# Substitutions in a minibinder against a bacterial response regulatory domain

The target is a bacterial response regulatory domain-containing protein.

Target sequence: MYDIVLADDHVLVRQGIKRIIEENGQMKVVGEAGDGLQLLEILKETSPHMVILDISMPRLRGLEAAERIKRNYPRIKVLILSMHRSKEYLRQALASGVDGYMLKEDADLALYSAIEAIRAGKPFVSPLLDE

Starting minibinder: MKEELKESLIEFLERYGLRGLRFFVKMMKDNLSPEVYRQLMAFLSKHRDDEEAEEELRELLRRLNI

The two are predicted to dock like this:
């Protein structure tokens, strides 16, 4: 079982992402957060294999949260989901040490594959951002 | 359909265009009747220009009793 903590401030969006993650029964969402500070609190008590987080969360921005996670929990894989096709956000995310950066519009078809690539040690970037 | 769902559909279109609306509709698949889902996906297939889509989305939502 591959344990995931999911952070997104849109409850309905988070429910949809969780459904995609858990559909094949090999992955489980073991924690949910609505903002970056709540995410960091959950990680004090939870040891997930991966955090999937929205770049635009309130309170603590997703890039800052990702950086803190990689610094304080280097074994946890971090995948950012974003509505933004910005190469600047991508550059900042990669500089923060995240293991993947995915457009939310790709999640329905590619989220499982992205998680599997990251588990295998391969960085993931959504194709539309890959020059 | 709940008023908060209608507001979210419009918000995603306004903030992120048709890409965002498509993402949100797919996330909501289990929260929508099959007929409503089908009509929203048909709307997304028909429209390619974000500017003209908002008025038609509001009209569609009104017709769907949502």
């Amino acid at each position: 079982m591959y344990d995931i903590v999911l952070a997104d401030d849109h409850v309905l969006v988070r429910q949809g992402i969780k459904r995609i993650i858990e559909e094949n029964g090999q992955m489980k969402v073991v924690g949910e957060a609505g903002d970056g500070l709540q995410l960091l609190e959950i990680l004090k008590e939870t040891s997930p294999h991966m955090v999937i987080l929205d770049i635009s969360m309130p309170r603590l921005r997703g890039l800052e949260a990702a950086e803190r996670i990689k610094r304080n929990y280097p074994r946890i894989k971090v995948l950012i989901l974003s509505m933004h096709r910005s190469k600047e956000y991508l550059r900042q995310a990669l500089a923060s040490g995240v293991d993947g950066y995915m457009l939310k519009e790709d999640a329905d078809l590619a989220l499982y594959s992205a998680i599997e690539a990251i588990r295998a040690g391969k960085p993931f970037v959504s194709p539309l951002l890959d020059e | 359909m709940k008023e908060e769902l209608k507001e979210s559909l419009i918000e995603f279109l306004e903030r992120y265009g048709l890409r965002g609306l498509r993402f949100f509709v797919k996330m909501m698949k289990d929260n929508l009747s099959p007929e409503v889902y089908r009509q929203l996906m048909a709307f997304l297939s028909k429209h390619r220009d974000d500017e003209e889509a908002e008025e038609e989305l509001r009209e569609l939502l009104r017709r769907l009793n949502i």

All structures here are computed, and every verdict on binding comes from a predicted interface rather than a measurement.

## The binder's second helix

Round 1 introduces p.Arg19His + p.Asp30Gln into the binder's second helix. Binder Arg19 hydrogen-bonds to the backbone of target Met83, lies against Arg85 and forms a salt bridge with Glu105, while binder Asp30 pairs with the target's own Arg19. Predicted affinity is diminished relative to the starting design, which remains the parent. His19 only grazes target Arg85 and Glu105, Gln30 rests on target Arg19 without a salt bridge, and binder Lys26 loses its backbone hydrogen bond to that arginine. Giving up charge pairing probably contributes.

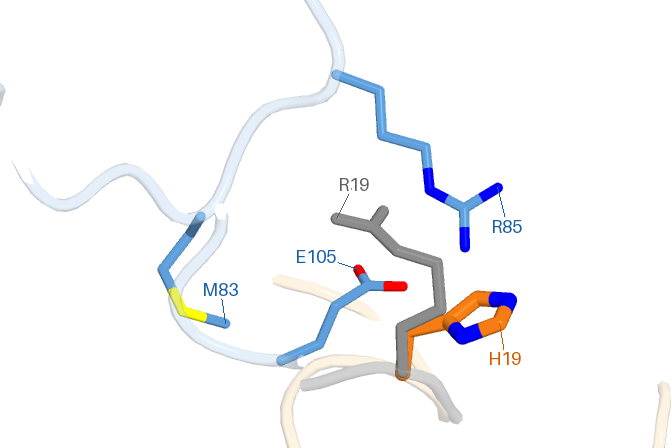
Close-up of p.Arg19His beside target Met83, Arg85 and Glu105, with the old side chain gray, the new one orange and target residues blue. Throughout, dashed lines are the polar contacts of just the one model drawn; the discussion ignores those that don't recur across predictions.

Round 2 tests p.Leu5Ile + p.Met27Leu. Binder Leu5, in the first helix, has no steady target contact; Met27 lies against Gly16, Ile17 and Ile20 of a target helix. In this variant the predicted bond with the target is stronger, and it becomes the parent. Ile5 brushes target Leu12, and Leu27 settles on Val13 and Gly16. Target Arg19 gains a hydrogen bond from binder Asn31 but loses its links to Lys26 and Asp30, and Lys26 stops packing against target Asp108. Leucine may suit the shallow surface at the glycine, although the credit cannot be divided between the substitutions.

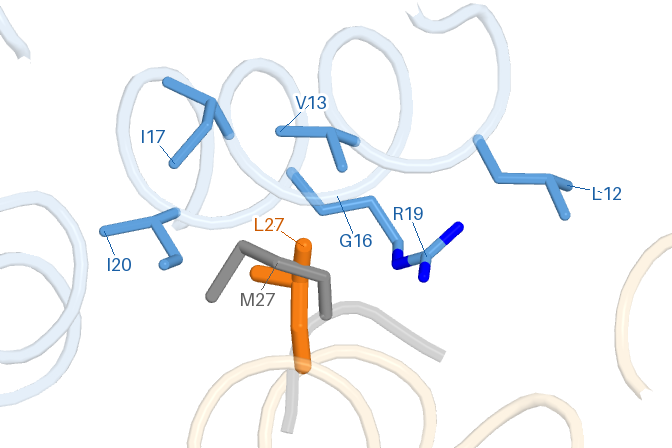
The p.Met27Leu substitution with target Val13, Gly16, Ile17 and Ile20.

## The surface around target Leu12 and Val13

Round 3 applies p.Phe24Asn + p.Leu27Tyr. Binder Phe24 covers target His10, Leu12 and Val13, next to Leu27 on Val13 and Gly16. The change is predicted to hurt binding severely, and the parent stands. No reliable bound arrangement emerges, so the new contacts are unknown. Asparagine plausibly removes nonpolar cover, while tyrosine may be too bulky at position 27.

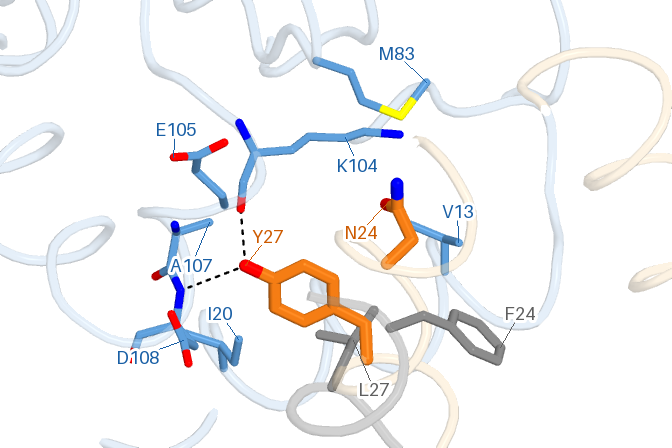
The p.Phe24Asn + p.Leu27Tyr pair with target Val13, Ile20, Met83 and Lys104.

Round 4 makes p.Glu4Met + p.Leu27Pro. Binder Glu4 only skims target Leu12, whereas Leu27 sits on Val13 and Gly16. Predicted binding is greatly impaired, and the variant is discarded. Its position on the target is uncertain. Proline lacks a backbone amide hydrogen and, here, could disturb the helix as well as remove leucine's packing.

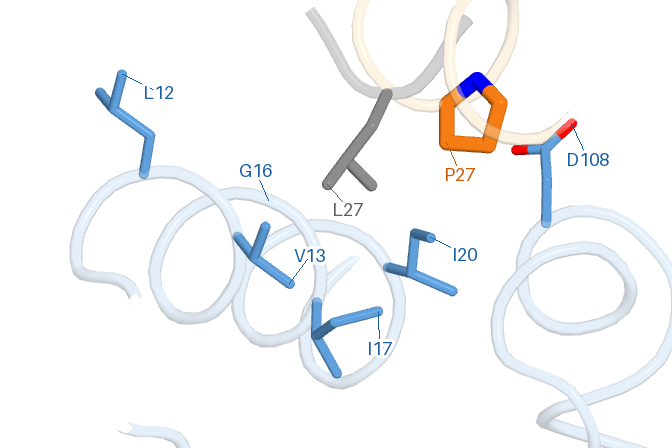
The p.Leu27Pro variant laid onto the parent's pose, near target Val13, Gly16 and Ile17.

Round 5 combines p.Glu4Asp + p.Glu11Lys in the binder's first helix, where the glutamates lightly touch target Leu12 and His10, respectively. Modelled affinity falls far below the parent's, with no dependable pose, and neither substitution is kept. Such marginal contacts do not explain so large a loss.

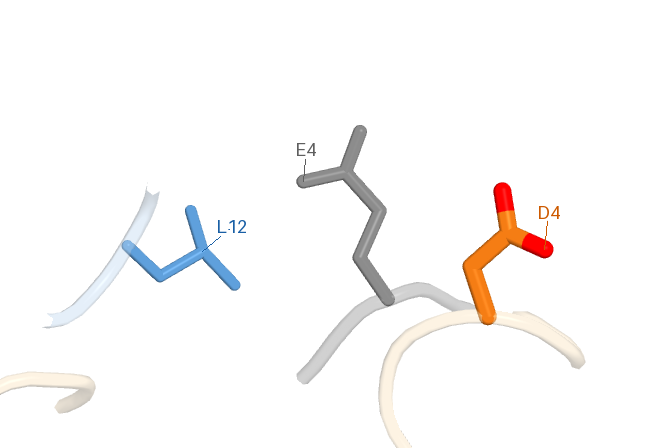
The p.Glu4Asp substitution next to target Leu12.

Round 6 examines p.Phe24Tyr + p.Leu27Val, replacing the binder residues that span target His10, Leu12, Val13 and Gly16. The bond with the target is expected to be much weaker than the parent's, so the parent stays. The complex cannot be modelled with confidence. A hydroxyl may be unwelcome on this largely nonpolar patch, and valine has less reach than leucine.

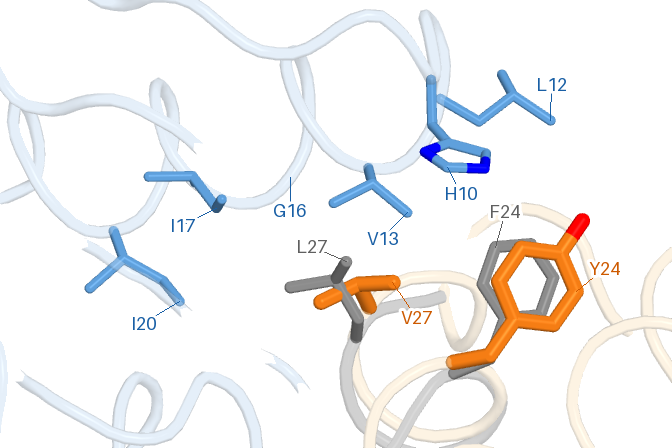
The p.Phe24Tyr + p.Leu27Val pair with target His10, Leu12, Val13 and Gly16.

## Target Met83 and its neighbours

Round 7 introduces p.Arg19Phe + p.Phe23Trp. Binder Arg19 engages target Met83, Arg85 and Glu105; Phe23, a helical turn away, contacts Val13, Met83, Lys104 and Glu105. The change hurts predicted binding badly and is dropped. No credible pose is available, but phenylalanine cannot supply arginine's polar bonds, and tryptophan may crowd its site.

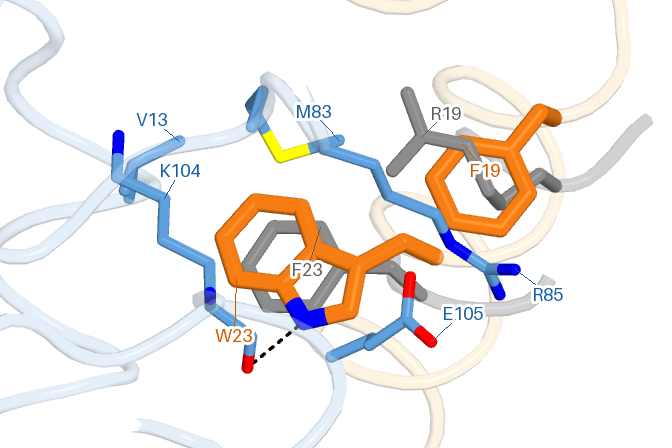
The p.Arg19Phe + p.Phe23Trp pair among target Val13, Met83, Arg85, Lys104 and Glu105.

Round 8 tests p.Tyr16Leu + p.Leu27Ile. Binder Tyr16, in the first helix, leans on the target's loop residue Met83, and Leu27 on Val13 and Gly16. Computed binding is sharply impaired, leaving the parent in place. The docking is unresolved. Both replacements are hydrophobic, which suggests that shape matters too: one removes an aromatic ring, and the other moves a branch nearer the backbone.

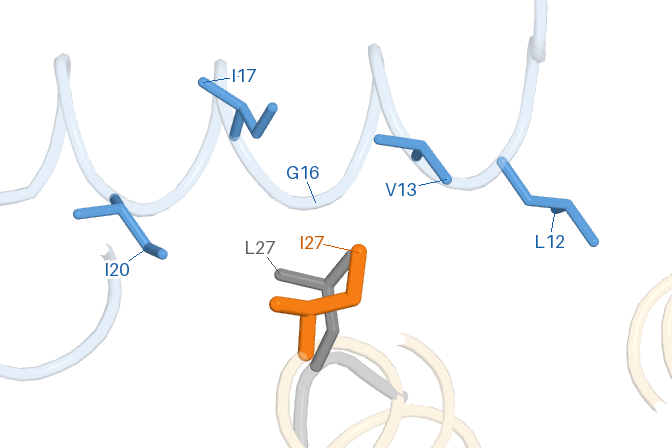
The p.Leu27Ile substitution beside target Val13, Gly16 and Ile17.

Round 9 applies p.Tyr16Ser + p.Arg19His to binder residues that both contact target Met83, one through packing and the other through a hydrogen bond. Predicted affinity is far lower than the parent's, and the pair is rejected. No convincing complex results. The shorter side chains probably leave the Met83 loop poorly held.

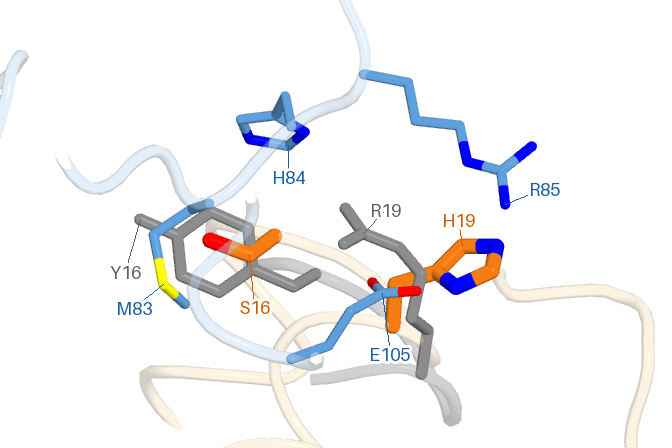
The p.Tyr16Ser + p.Arg19His pair with target Met83, His84, Arg85 and Glu105.

Round 10 makes p.Glu11Arg + p.Arg19Asn. Binder Glu11 grazes target His10, and binder Arg19 bonds to Met83 and Glu105. This variant's modelled bond with the target is much weaker, and the parent is retained. The pose is again uncertain. Asparagine lacks arginine's length and charge, but a cost at position 11 is also possible, since round 5 likewise put a positive residue there.

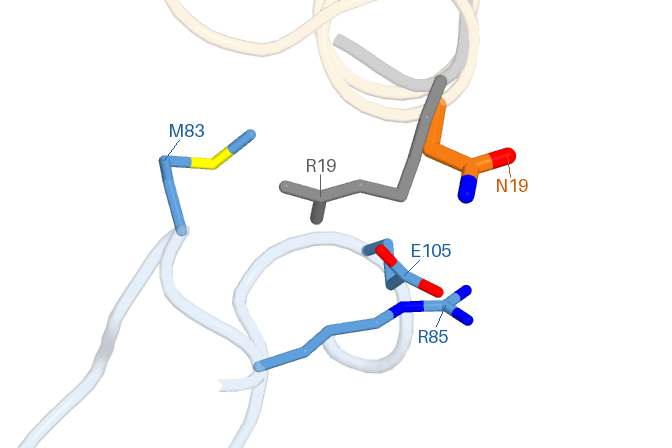
The p.Arg19Asn substitution near target Met83, Arg85 and Glu105.

Round 11 examines p.Phe12His + p.Phe23Tyr. Binder Phe12 rests on target His10 and Val13, and Phe23 on Val13, Met83, Lys104 and Glu105. The change is predicted to hurt binding and is not carried forward. His12 makes only glancing contact, and Tyr23 keeps its other partners but leaves Val13. Although binder Leu27 now reaches target Ile17, thinner cover over Val13 is a likely cost.

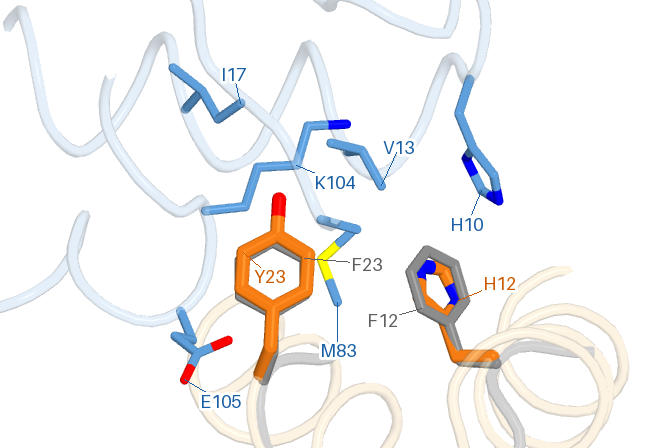
The p.Phe12His + p.Phe23Tyr pair with target His10, Val13, Met83 and Lys104.

## Target His10, Gly16 and Arg19

Round 12 introduces p.Ser8Gly + p.Asp30Pro. Binder Ser8 hydrogen-bonds to target His10, while Asp30 has no steady contact in this parent. Predicted binding is improved, and the variant becomes the new parent. Gly8 scarcely touches His10, which instead forms a hydrogen bond with binder Glu11. Pro30 packs against target Arg19, whose bond to binder Asn31 disappears, and binder Phe12 and Arg19 both gain packing on target Met83. Glycine and proline usually destabilize helices, but here they may permit a closer fit; their separate effects are unknown.

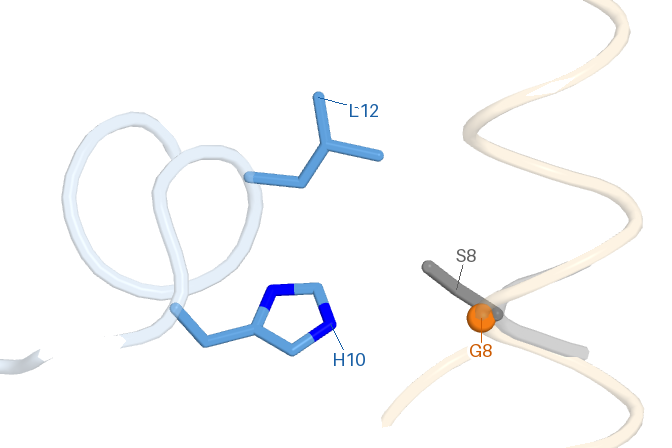
The p.Ser8Gly substitution beside target His10 and Leu12.

Round 13 tests p.Leu27Val + p.Asp50Asn. Binder Leu27 contacts target Val13 and Gly16, and its backbone now hydrogen-bonds to target Arg19; Asp50, in the fourth helix, has no steady target contact. Computed affinity is diminished, so the parent is unchanged. Val27 retains only Gly16, and binder Phe12 slips off target Met83. Because Asn50 also makes no steady contact, valine's shorter reach is the likelier cause.

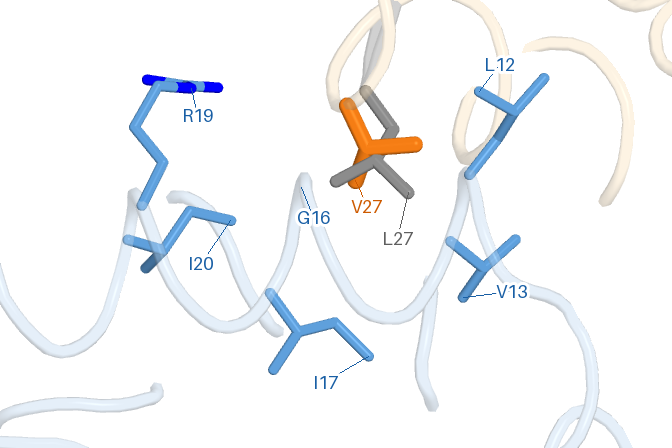
The p.Leu27Val substitution with target Val13, Gly16 and Arg19.

Round 14 applies p.Tyr16Phe + p.Leu27Glu, altering the binder's contact with target Met83 and its contacts with Val13, Gly16 and Arg19. The predicted bond is far weaker than in the parent, which stays. No trustworthy pose is obtained. Placing a carboxylate against nonpolar surface is probably costly, though the missing tyrosine hydroxyl may matter too.

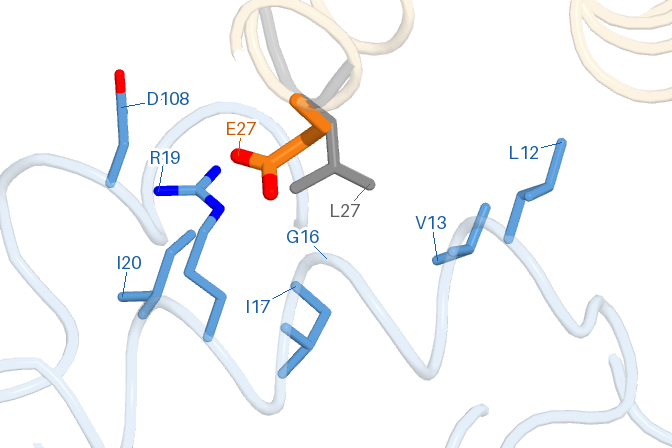
The p.Leu27Glu variant laid onto the parent's pose, near target Val13, Gly16 and Arg19.

## Contacts along both binder helices

Round 15 makes p.Met1Leu + p.Phe12Tyr. Binder Met1, in the terminal loop, brushes target Leu12, and Phe12 lies against His10, Val13 and Met83. The change helps predicted binding, and both substitutions pass into the parent. Leu1 has no steady contact, whereas Tyr12 preserves the ring's packing and adds a hydrogen bond to target Lys104. Binder Arg15 gains a salt bridge with target Asp9, while Phe23 loses contact with Glu105. The tyrosine plausibly supplies the benefit by adding a polar bond without sacrificing cover, although it is not tested alone.

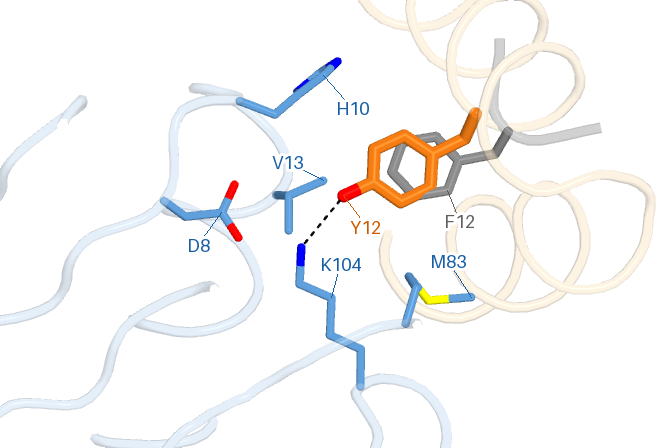
The p.Phe12Tyr substitution among target Asp8, His10, Val13, Met83 and Lys104.

Round 16 examines p.Glu11Tyr + p.Arg19Lys. Binder Glu11 hydrogen-bonds to target His10, and binder Arg19 engages Met83, Arg85 and Glu105. Modelled binding is impaired, and the pair is set aside. Tyr11 merely packs on His10, Lys19 only grazes Met83 and Arg85, and the salt bridge from binder Arg15 to target Asp9 is lost. Positive charge alone seems unable to reproduce the bonds of arginine's longer, guanidinium-tipped side chain.

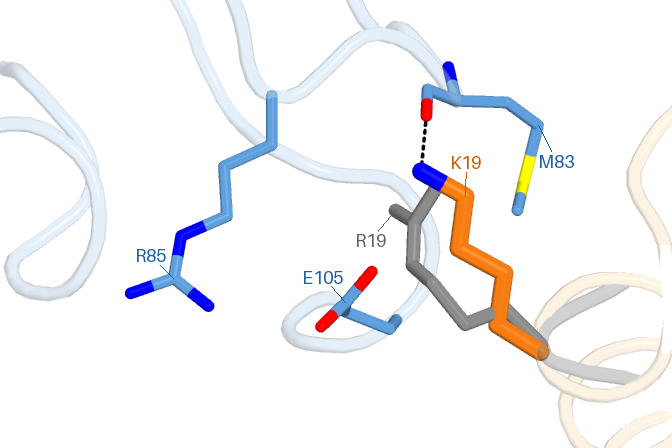
The p.Arg19Lys substitution with target Met83, Arg85 and Glu105.

Round 17 introduces p.Ile5Glu + p.Pro30Lys. Binder Ile5 lightly touches target Leu12, and Pro30 rests on target Arg19. Predicted affinity drops steeply, and the parent is kept. Glu5 now presses against Leu12, Lys30 has no steady contact, and binder Phe24 leaves target His10 and Leu12. A charge against leucine and a lysine near arginine may both be unfavorable, perhaps shifting the nonpolar packing.

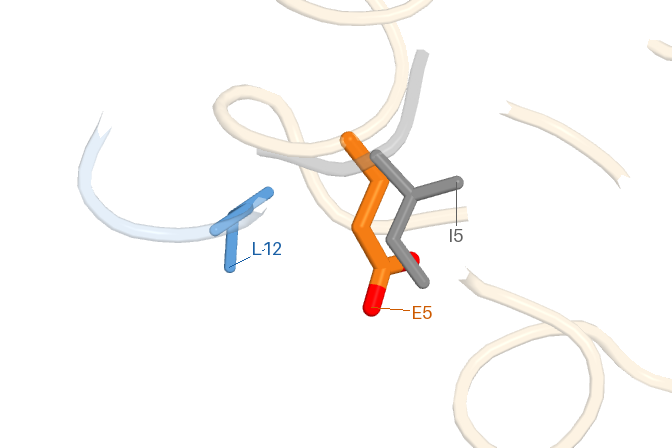
The p.Ile5Glu substitution beside target Leu12.

Round 18 tests p.Arg19Glu + p.Phe23Leu. Binder Arg19 bonds to target Met83 and Glu105 and lies along Arg85, while Phe23 contacts Val13, Met83 and Lys104. The bond with the target is predicted to be much weaker, and the variant is not adopted. Glu19 sits near the like charge of Glu105, Leu23 misses Val13, and binder Tyr12 loses target Met83. Repulsion and reduced packing probably act together.

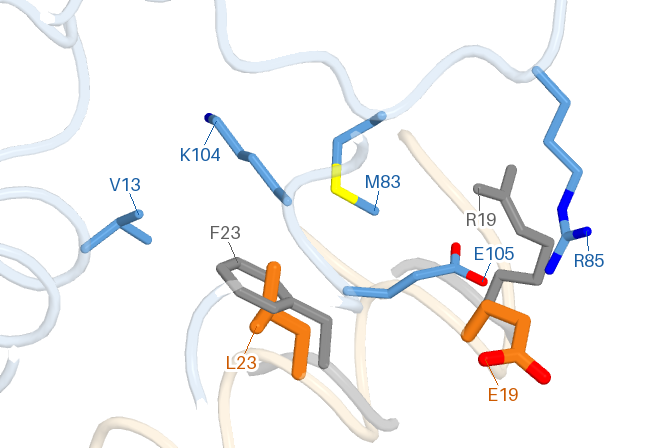
The p.Arg19Glu + p.Phe23Leu pair with target Val13, Met83, Arg85, Lys104 and Glu105.

## What the predictions favor

The best design comes from round 15 and carries p.Met1Leu + p.Leu5Ile + p.Ser8Gly + p.Phe12Tyr + p.Met27Leu + p.Asp30Pro. Its interface is modelled with confidence, and its predicted binding is far better than that of the starting design.

Final minibinder: LKEEIKEGLIEYLERYGLRGLRFFVKLMKPNLSPEVYRQLMAFLSKHRDDEEAEEELRELLRRLNI

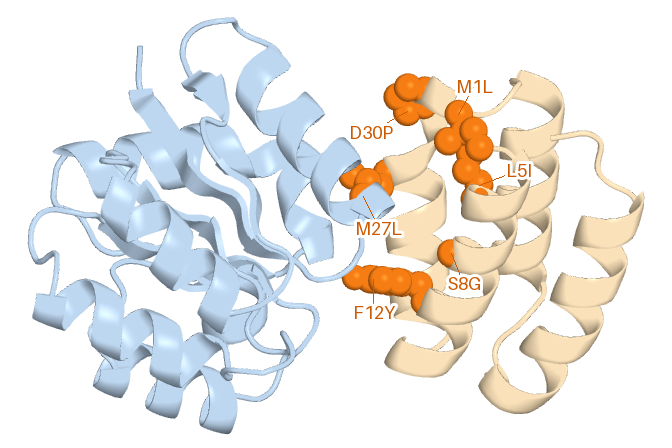
The whole final complex, with the target pale blue, the binder pale orange and side chains that differ from the start as orange spheres.

Because substitutions come in pairs, preferences at single positions remain inferences. The predictions favor nonpolar cover over target Leu12, Val13, Gly16 and Met83. In the binder, this means phenylalanines at 23 and 24, leucine at 27, and Met28 against target Leu12. Tyr16 lies on target Met83, and Tyr12 combines ring packing with a hydrogen bond to target Lys104.

Around this patch, the predictions favor arginine at binder position 19 for the target's Met83 backbone and Glu105, despite the nearby positive charge of Arg85. Binder Glu11 serves target His10, Arg15 pairs with target Asp9, and Pro30, accompanied by Gly8, packs on target Arg19.

The models argue against replacing binder Arg19, even with lysine, and against aromatic, beta-branched, charged or proline residues at 27. Variants that alter binder Glu11, Tyr16, Phe23 or Phe24 also fare worse, as do those with histidine at 12 or with charges at 5 and 30 together. Above all, the predictions disfavor uncovering target Val13 or loosening the hold on the Met83 loop.